The target is alkylmercury lyase from Nocardiaceae: MMHLEILQVPDCPNVQLLEQRIEHVLAEESIDWELRHVIVDDPRSARLAGMTGSPTLLVDGRDPFAEPDQVPNVSCRLYRDSTGEVGGAPTVAALRGAFGMAAPTADVEGDE

The starting design is a minibinder of 82 residues: QGLFDKVENVIYAERDVEDKDGKLYDVQLFYNEKTKIYGAAAMRGNEYIELKIKSKERALEMILKKYPKKKEQFKKEFEKLN

Co-folded model of the target and the binder:
């Protein structure tokens, strides 16, 4: 079972999008999950909770999309995919990587 | 209640459900037929917790551990699902 947390501001419009993508990915893979939402509405709470913009996704307590320059904040968080496109939540492909799932292509894996 | 206006596929809702530790949550049970995900959503204060399980039997097991006093009611609600 995977334990997920979404750190978010109240009424964050991108949380539903993130939830739908998580469900899409994990339902495909027969993985159960618990998803905890924590409402964070000020900069001090963002610092204490580790929210680096809303939404922040923690996978088993760690942000798989963390970058060295990110600081705690209550603003919208932007996610960039492998093509350079920016959105309000990680893509399905990014979530698969974050959950430790194989990429759709496995022809270059040297696992023997 | 706006127990979460965005909650989809709710099959049952109850307020002030006691969990295993005596805490009271507003609880919704849900089922997504497209993904076959069974679940419960619970709200208390600034927390919102969803449990999402792909197996009806495992979902009941997990949810009944969280809300042991609701075993018969929650089992009945999940057994209504096809």
């Amino acid at each position: 079972m995977m334990h997920l947390e979404i750190l978010q501001v109240p009424d964050c419009p991108n949380v539903q999008l993130l939830e739908q993508r998580i469900e899409h990915v994990l339902a495909e893979e027969s993985i159960d999950w618990e998803l905890r939402h924590v409402i964070v509405d000020d900069p001090r709470s963002a610092r204490l909770a580790g929210m680096t913009g809303s939404p922040t996704l923690l996978v088993d307590g760690r942000d798989p999309f963390a970058e060295p320059d990110q600081v705690p904040n209550v603003s919208c968080r932007l996610y960039r995919d492998s093509t350079g496109e920016v959105g309000g939540a990680p893509t399905v492909a990014a979530l698969r990587g974050a959950f430790g799932m194989a990429a759709p292509t496995a022809d270059v894996e040297g696992d023997e | 209640q706006g127990l979460f206006d965005k909650v989809e596929n709710v099959i049952y809702a109850e307020r002030d459900v006691e969990d295993k530790d005596g805490k009271l949550y507003d609880v919704q049970l849900f089922y997504n037929e497209k993904t076959k995900i069974y679940g419960a959503a619970a709200m208390r204060g600034n927390e919102y917790i969803e449990l999402k399980i792909k197996s009806k039997e495992r979902a009941l097991e997990m949810i009944l551990k969280k809300y042991p006093k609701k075993k018969e009611q929650f089992k009945k609600e999940f057994e209504k699902l096809n």

The site centres on a target strand running from W33 to I39. Binder strand 5 pairs with it through backbone hydrogen bonds, while binder helix 1 forms salt bridges with the target's D32 and E34. All structures and binding effects described here are computed, and none is measured.

## Round 1: Y48→E

Y48→E is flagged for a predicted loss of affinity. The strand 5 tyrosine lies against the target's H37 and shares a backbone hydrogen bond with it. The glutamate variant cannot be placed reliably on the target, so any explanation is tentative, but an acid here may be repelled by the target's nearby E19. The starting design remains the running best.

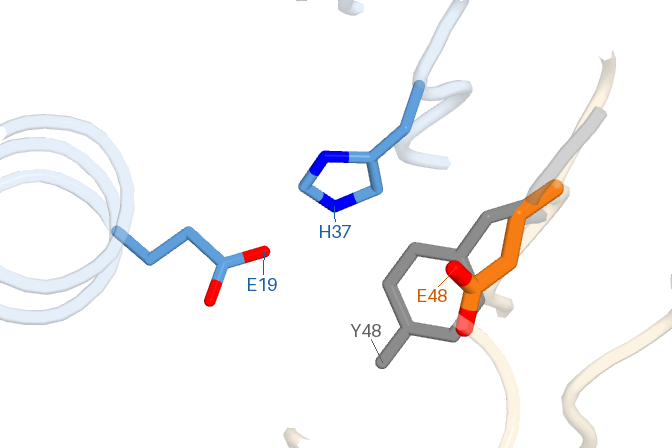
Y48→E beside target E19 and H37, with the old side chain in gray, the new one in orange and target residues in blue. Throughout, dashed lines are the polar contacts of just the one model drawn; the description keeps to bonds found in a majority of the models.

## Round 2: I53→S

Within the binder, I53→S greatly increases predicted affinity. Isoleucine, on strand 5, rests against the target's D32 but offers its carboxylate no polar partner. Serine keeps the contact and adds a hydrogen bond, and the binder's R58 now also presses against D32. A small hydroxyl group probably suits this charged spot better than a branched hydrocarbon. The substitution is carried forward.

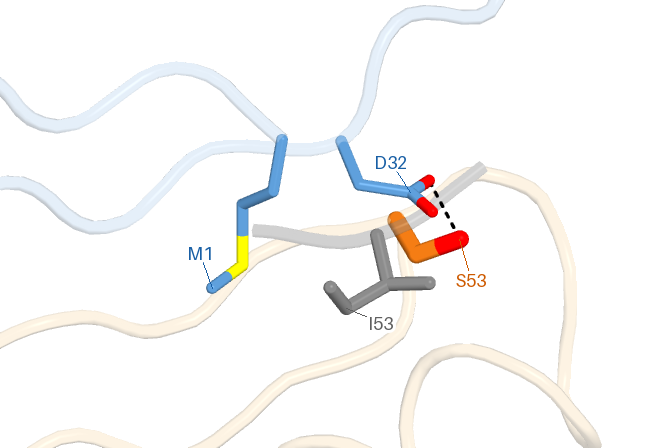
I53→S with target M1 and D32.

## Round 3: E50→S

If tested, E50→S is expected to come out about level with the running best. The strand 5 glutamate sits close to the like charge of the target's E19, but also hydrogen-bonds to target H37. Serine removes both interactions and keeps the backbone bond to target L35, so the relief and the loss may cancel. E50 stays.

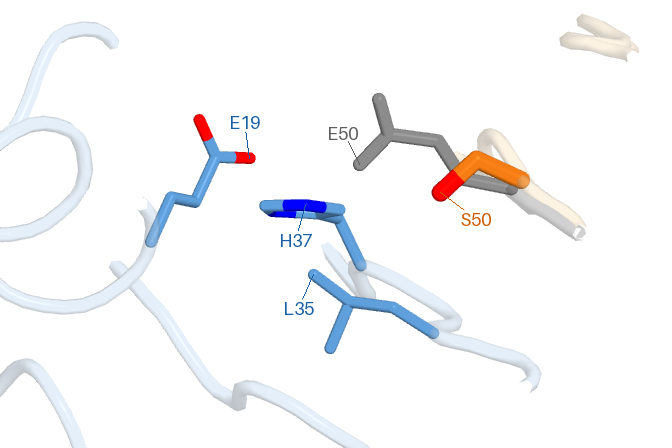
E50→S with target E19, L35 and H37.

## Round 4: Q73→K

For Q73→K, the prediction is enhanced binding. Neither residue makes a lasting target contact from this position in helix 2. Elsewhere, binder E47 settles against target R36, and binder R58 gains a hydrogen bond to the backbone of target S30. The effect seems indirect, perhaps a long-range attraction to the acidic site. K73 joins S53 in the running best.

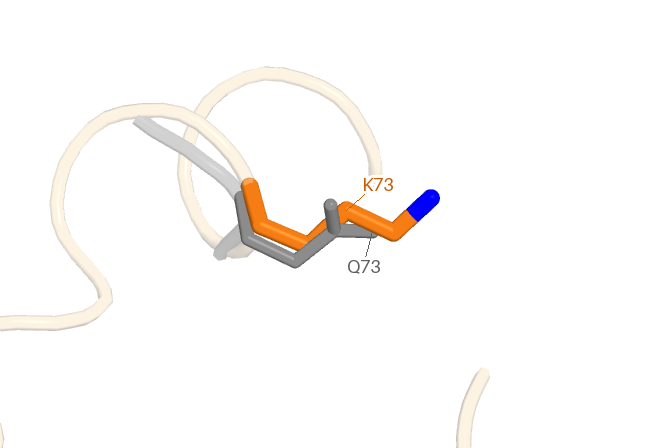
Q73→K, with no target residue near enough to be drawn.

## Round 5: Y48→K

The substitution modelled here is Y48→K, and it appears to enhance binding. Lysine preserves both the backbone bond and the packing with target H37, while binder E47 loses its packing against target R36. These contacts do not explain the gain. A preference for positive charge near the target's E19 would fit both this result and the opposite one with glutamate. K48 is carried forward.

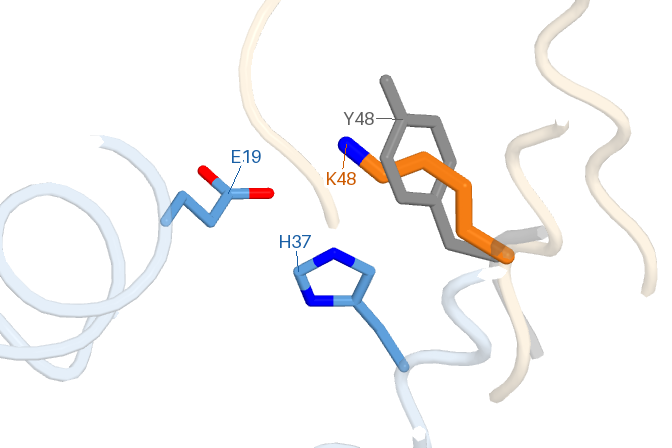
Y48→K with target E19 and H37.

## Round 6: I49→W

When I49→W is put into the binder, predicted affinity falls sharply. Both side chains reach from strand 5 to lie against the target's E34 and R36, but with tryptophan the binder's F4 loses its hold on target H37 and I39. The bulky ring may shift the way the two proteins sit together. I49 is retained.

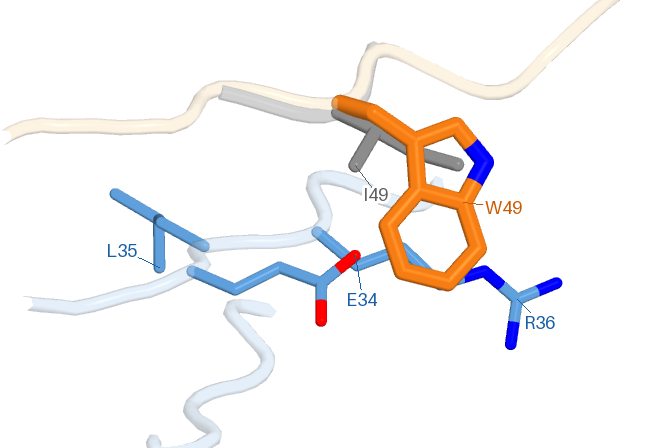
I49→W with target E34, L35 and R36.

## Round 7: E47→Y

E47→Y is flagged for a large predicted loss of affinity. The glutamate, on strand 5, forms a salt bridge with the target's R36, which a neutral tyrosine cannot reproduce. The variant's position on the target is uncertain, so the missing charge pair is only a likely cause. The running best keeps E47.

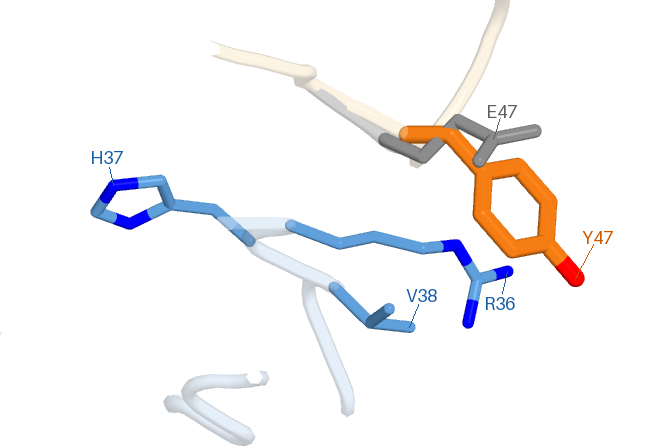
E47→Y, with the variant laid onto the earlier design's pose beside target R36, H37 and V38.

## Round 8: F4→D

Within the binder, F4→D decreases predicted affinity. From a loop near the binder's N terminus, phenylalanine covers the target's H37 and I39. Aspartate finds no stable contact, presumably because a short, strongly hydrated side chain has little to offer a ring and an aliphatic group. The substitution is set aside.

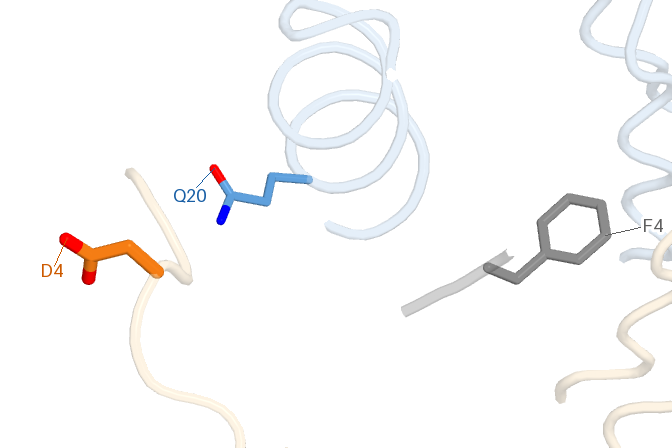
F4→D, with the old binder laid onto the new pose and target Q20 drawn.

## Round 9: K66→Y

If tested, K66→Y is expected to fall far behind the running best. Lysine extends from helix 1 to form a salt bridge with the target's E34. Tyrosine hydrogen-bonds to that glutamate and lies against it, and binder N46 gains contact with target I39. These neutral contacts apparently cannot replace the charge pair, and K66 stays.

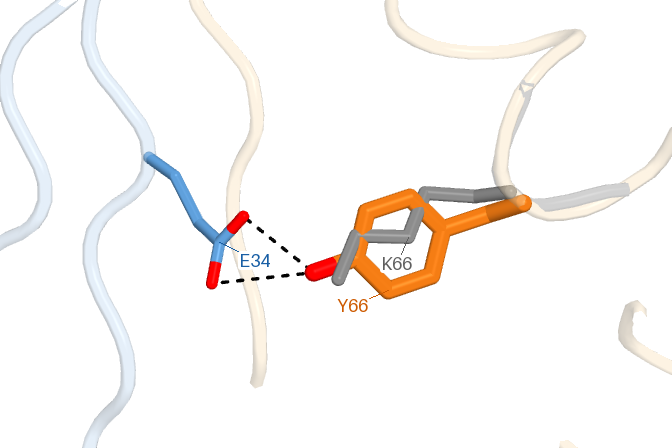
K66→Y with target E34.

## Round 10: F4→S

For F4→S, the prediction is reduced binding. Like aspartate, serine gives up this loop's packing against target H37 and I39 and establishes nothing lasting in its place. Because serine is neutral, the two results point to the missing ring more than to an unwelcome charge. F4 is kept.

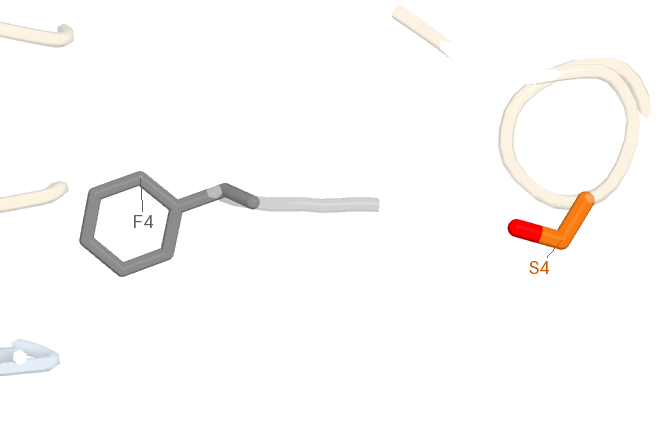
F4→S, with the old binder laid onto the new pose and no target residue near enough to be drawn.

## Round 11: E47→D

This round models E47→D, which appears to impair binding. The salt bridge to target R36 survives. However, binder N46 trades a backbone hydrogen bond with target I39 for a packing contact, and binder F4 comes away from target H37 and I39. Aspartate is one methylene shorter, and may reach the arginine only at a cost to the neighbouring interface. E47 remains.

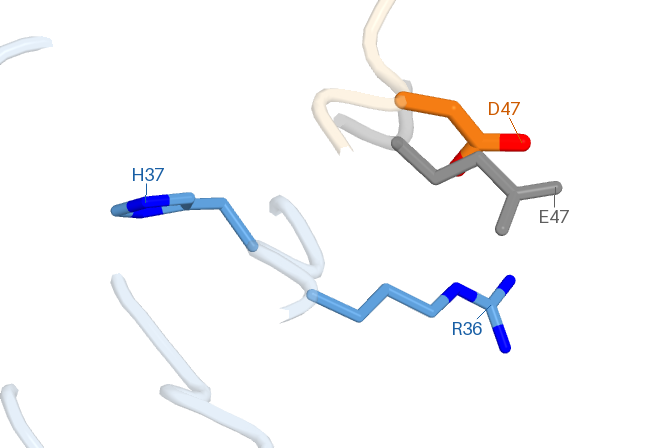
E47→D with target R36 and H37.

## Round 12: I37→N

With I37→N in the binder, predicted affinity drops steeply. This isoleucine belongs to strand 4 and leans on E23 in a target helix. Asparagine loses that contact and only grazes the target's W33. Lost packing is a plausible cause, and asparagine may also support the binder's sheet less well than a β-branched residue does. The running best is unchanged.

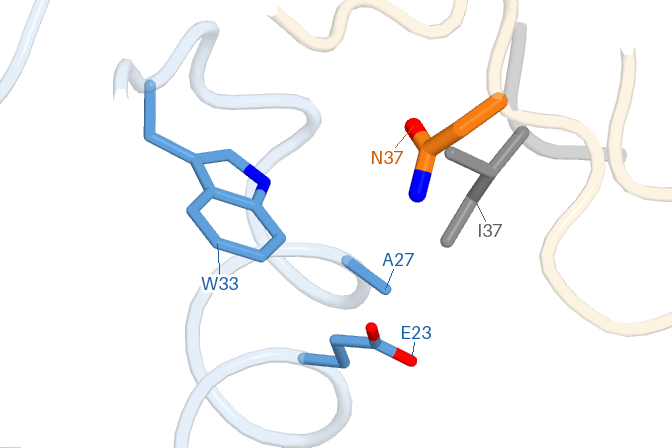
I37→N with target E23, A27 and W33.

## Round 13: E50→P

E50→P is flagged for a severe loss of predicted affinity. The backbone of E50 pairs with target L35 in the middle of the strand, while the proline variant yields no dependable arrangement of the complex. Serine is tolerated here, so the trouble probably lies in the backbone: proline has no amide hydrogen, and its ring resists regular strand geometry. It is not adopted.

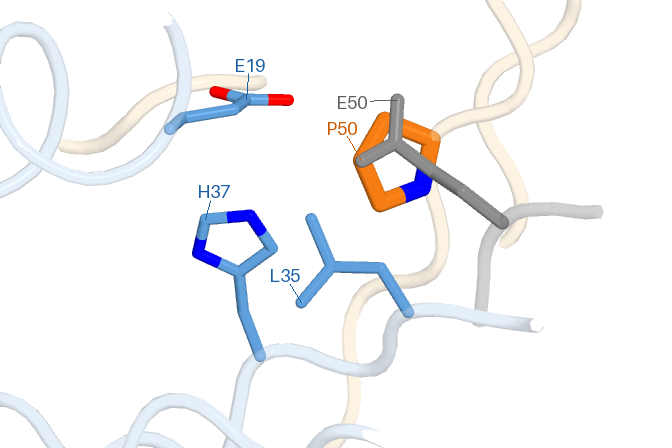
E50→P with target E19, L35 and H37.

## Round 14: L51→E

Within the binder, L51→E greatly decreases predicted affinity. Leucine, on strand 5, fits against the target's E34. Glutamate replaces that packing with a negative charge close to the target's own. Repulsion and the loss of nonpolar surface could both contribute, and this substitution alone cannot separate them. L51 stays.

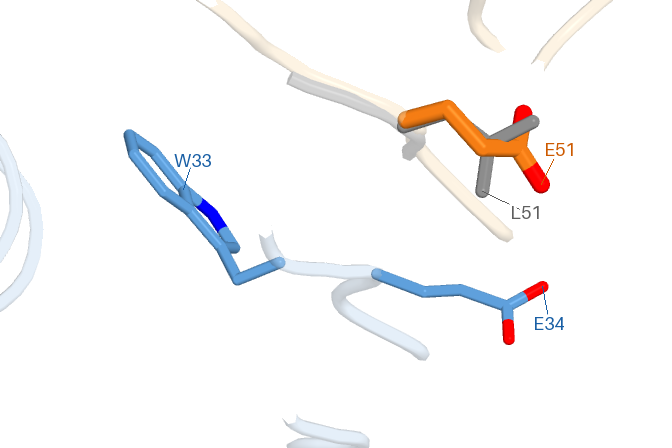
L51→E with target W33 and E34.

## Round 15: S53→F

If tested, S53→F is expected to trail the running best by a wide margin. Phenylalanine contacts the target's M1 and D32 but forfeits serine's hydrogen bond to D32. That aspartate also gains a bond from the backbone of binder K54 and loses contact with binder M62. As with the original isoleucine, a nonpolar group seems a poor neighbour for the carboxylate. S53 is retained.

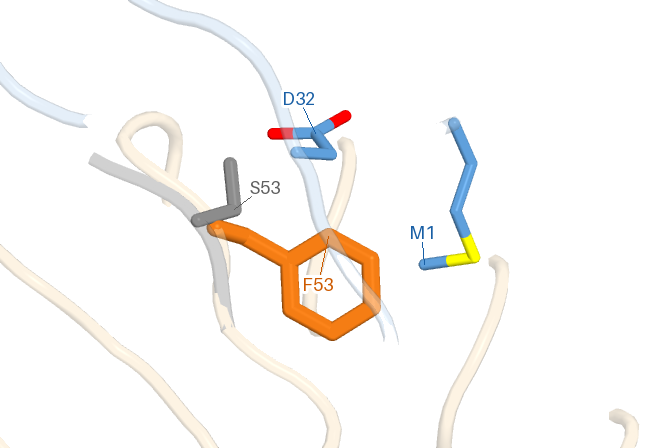
S53→F with target M1 and D32.

## Round 16: I49→H

For I49→H, the prediction is weaker binding. Isoleucine spans the target's E34 and R36, whereas histidine touches only R36. Taken with the larger penalty for tryptophan, this suggests that a compact aliphatic side chain fits between these two residues better than a flat ring. The running best keeps I49.

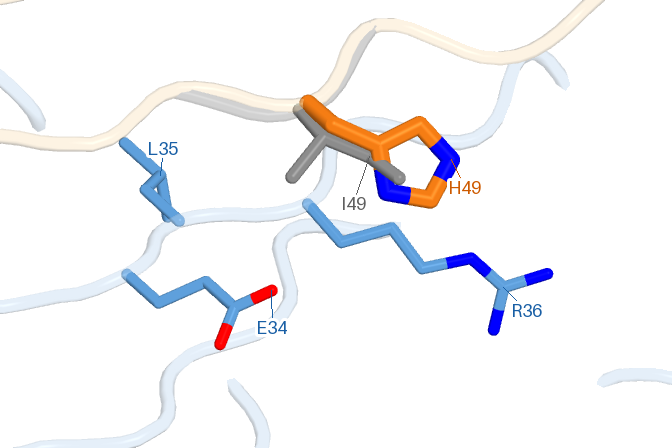
I49→H with target E34, L35 and R36.

## Round 17: K52→W

The modelled substitution is K52→W, and it appears to impair binding severely. Both residues keep strand 5 bonded to the backbone of target W33 and lie against that residue, but only lysine forms a salt bridge with target E23. Binder F4 also parts from target H37 and I39. The lost charge probably matters, and the added bulk may unsettle the wider fit. K52 stays.

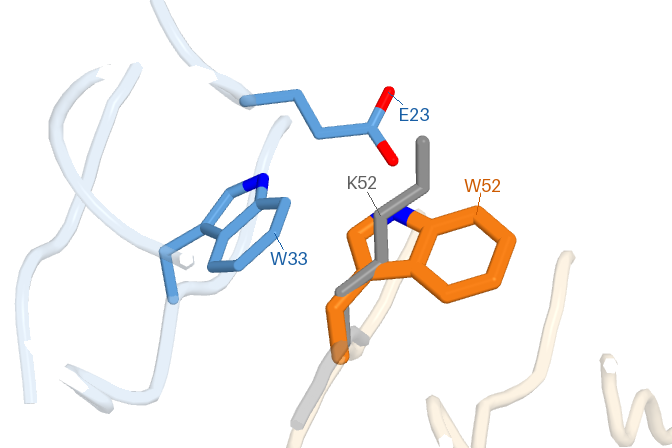
K52→W with target E23 and W33.

## Round 18: L51→A

When L51→A is put into the binder, predicted affinity falls a long way. Leucine's packing against target E34 dwindles to faint contact with target W33 and E34, and a new contact between binder I37 and target W33 does not compensate. Since alanine adds no charge, nonpolar bulk seems important here in its own right. L51 is kept.

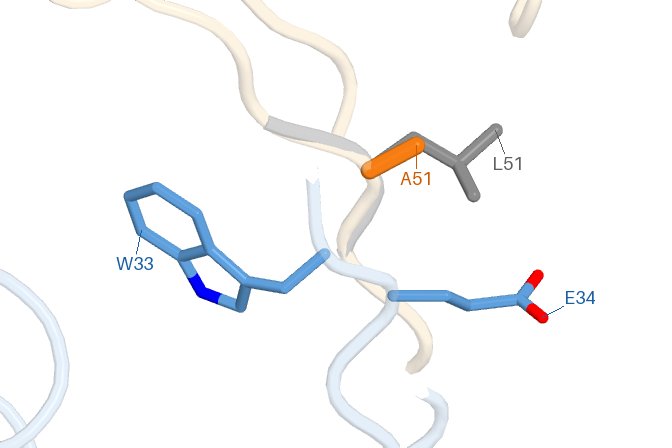
L51→A with target W33 and E34.

## Round 19: R58→T

R58→T is flagged for a large predicted loss of affinity. Arginine stretches from helix 1 to lie against the target's D32 and form a salt bridge with it. Threonine is short and uncharged, and scarcely reaches the aspartate, so both length and charge may count. The running best keeps R58.

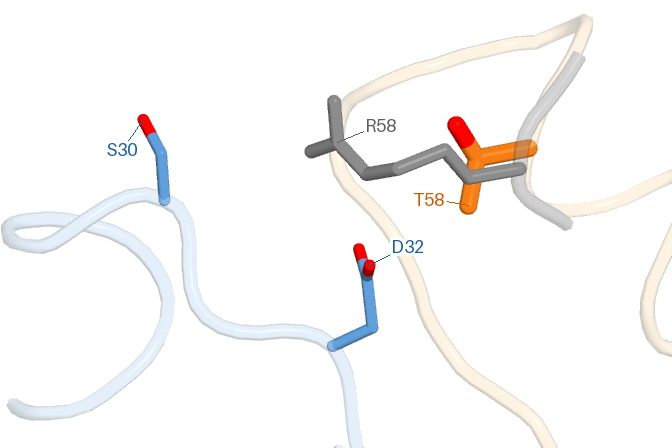
R58→T with target S30 and D32.

## The final design

The best design overall is I53→S + Q73→K + Y48→K. Its interface is modelled with confidence, and it is predicted to bind far better than the start.

Its sequence is: QGLFDKVENVIYAERDVEDKDGKLYDVQLFYNEKTKIYGAAAMRGNEKIELKSKSKERALEMILKKYPKKKEKFKKEFEKLN

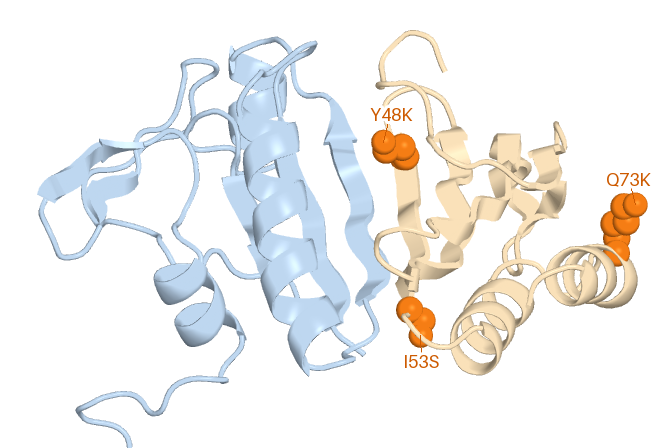
The whole final complex, with the target in pale blue, the binder in pale orange and the side chains that differ from the start as orange spheres.

## What the target wants from a binder

The predictions favor a binder that pairs with the target's strand from W33 to I39, using the backbone at binder positions 46, 48, 50 and 52. Around this pairing they favor long side chains of complementary charge: binder E47 for target R36, binder K52 for target E23, binder R58 for target D32, and binder K66 for target E34. Binder position 53 does best with a small hydrogen-bond donor facing target D32. Lysine is also preferred at binder positions 48 and 73, possibly because the site is largely acidic.

Nonpolar packing supplies the rest, and its shape appears to matter. In the binder, the predictions favor an aromatic ring at position 4, isoleucine at 37 and 49, and the bulk of leucine at 51. The side chain at 50 matters less, with serine and glutamate about equal.

The changes to avoid in the binder, by the same predictions, are proline in the middle of the pairing strand, acids at 48 or 51, rings at 49 and large nonpolar groups at 53. So are small or polar replacements at 4, 37 and 51, and substitutions that shorten or neutralize a salt-bridging side chain, even when they bring new contacts of their own.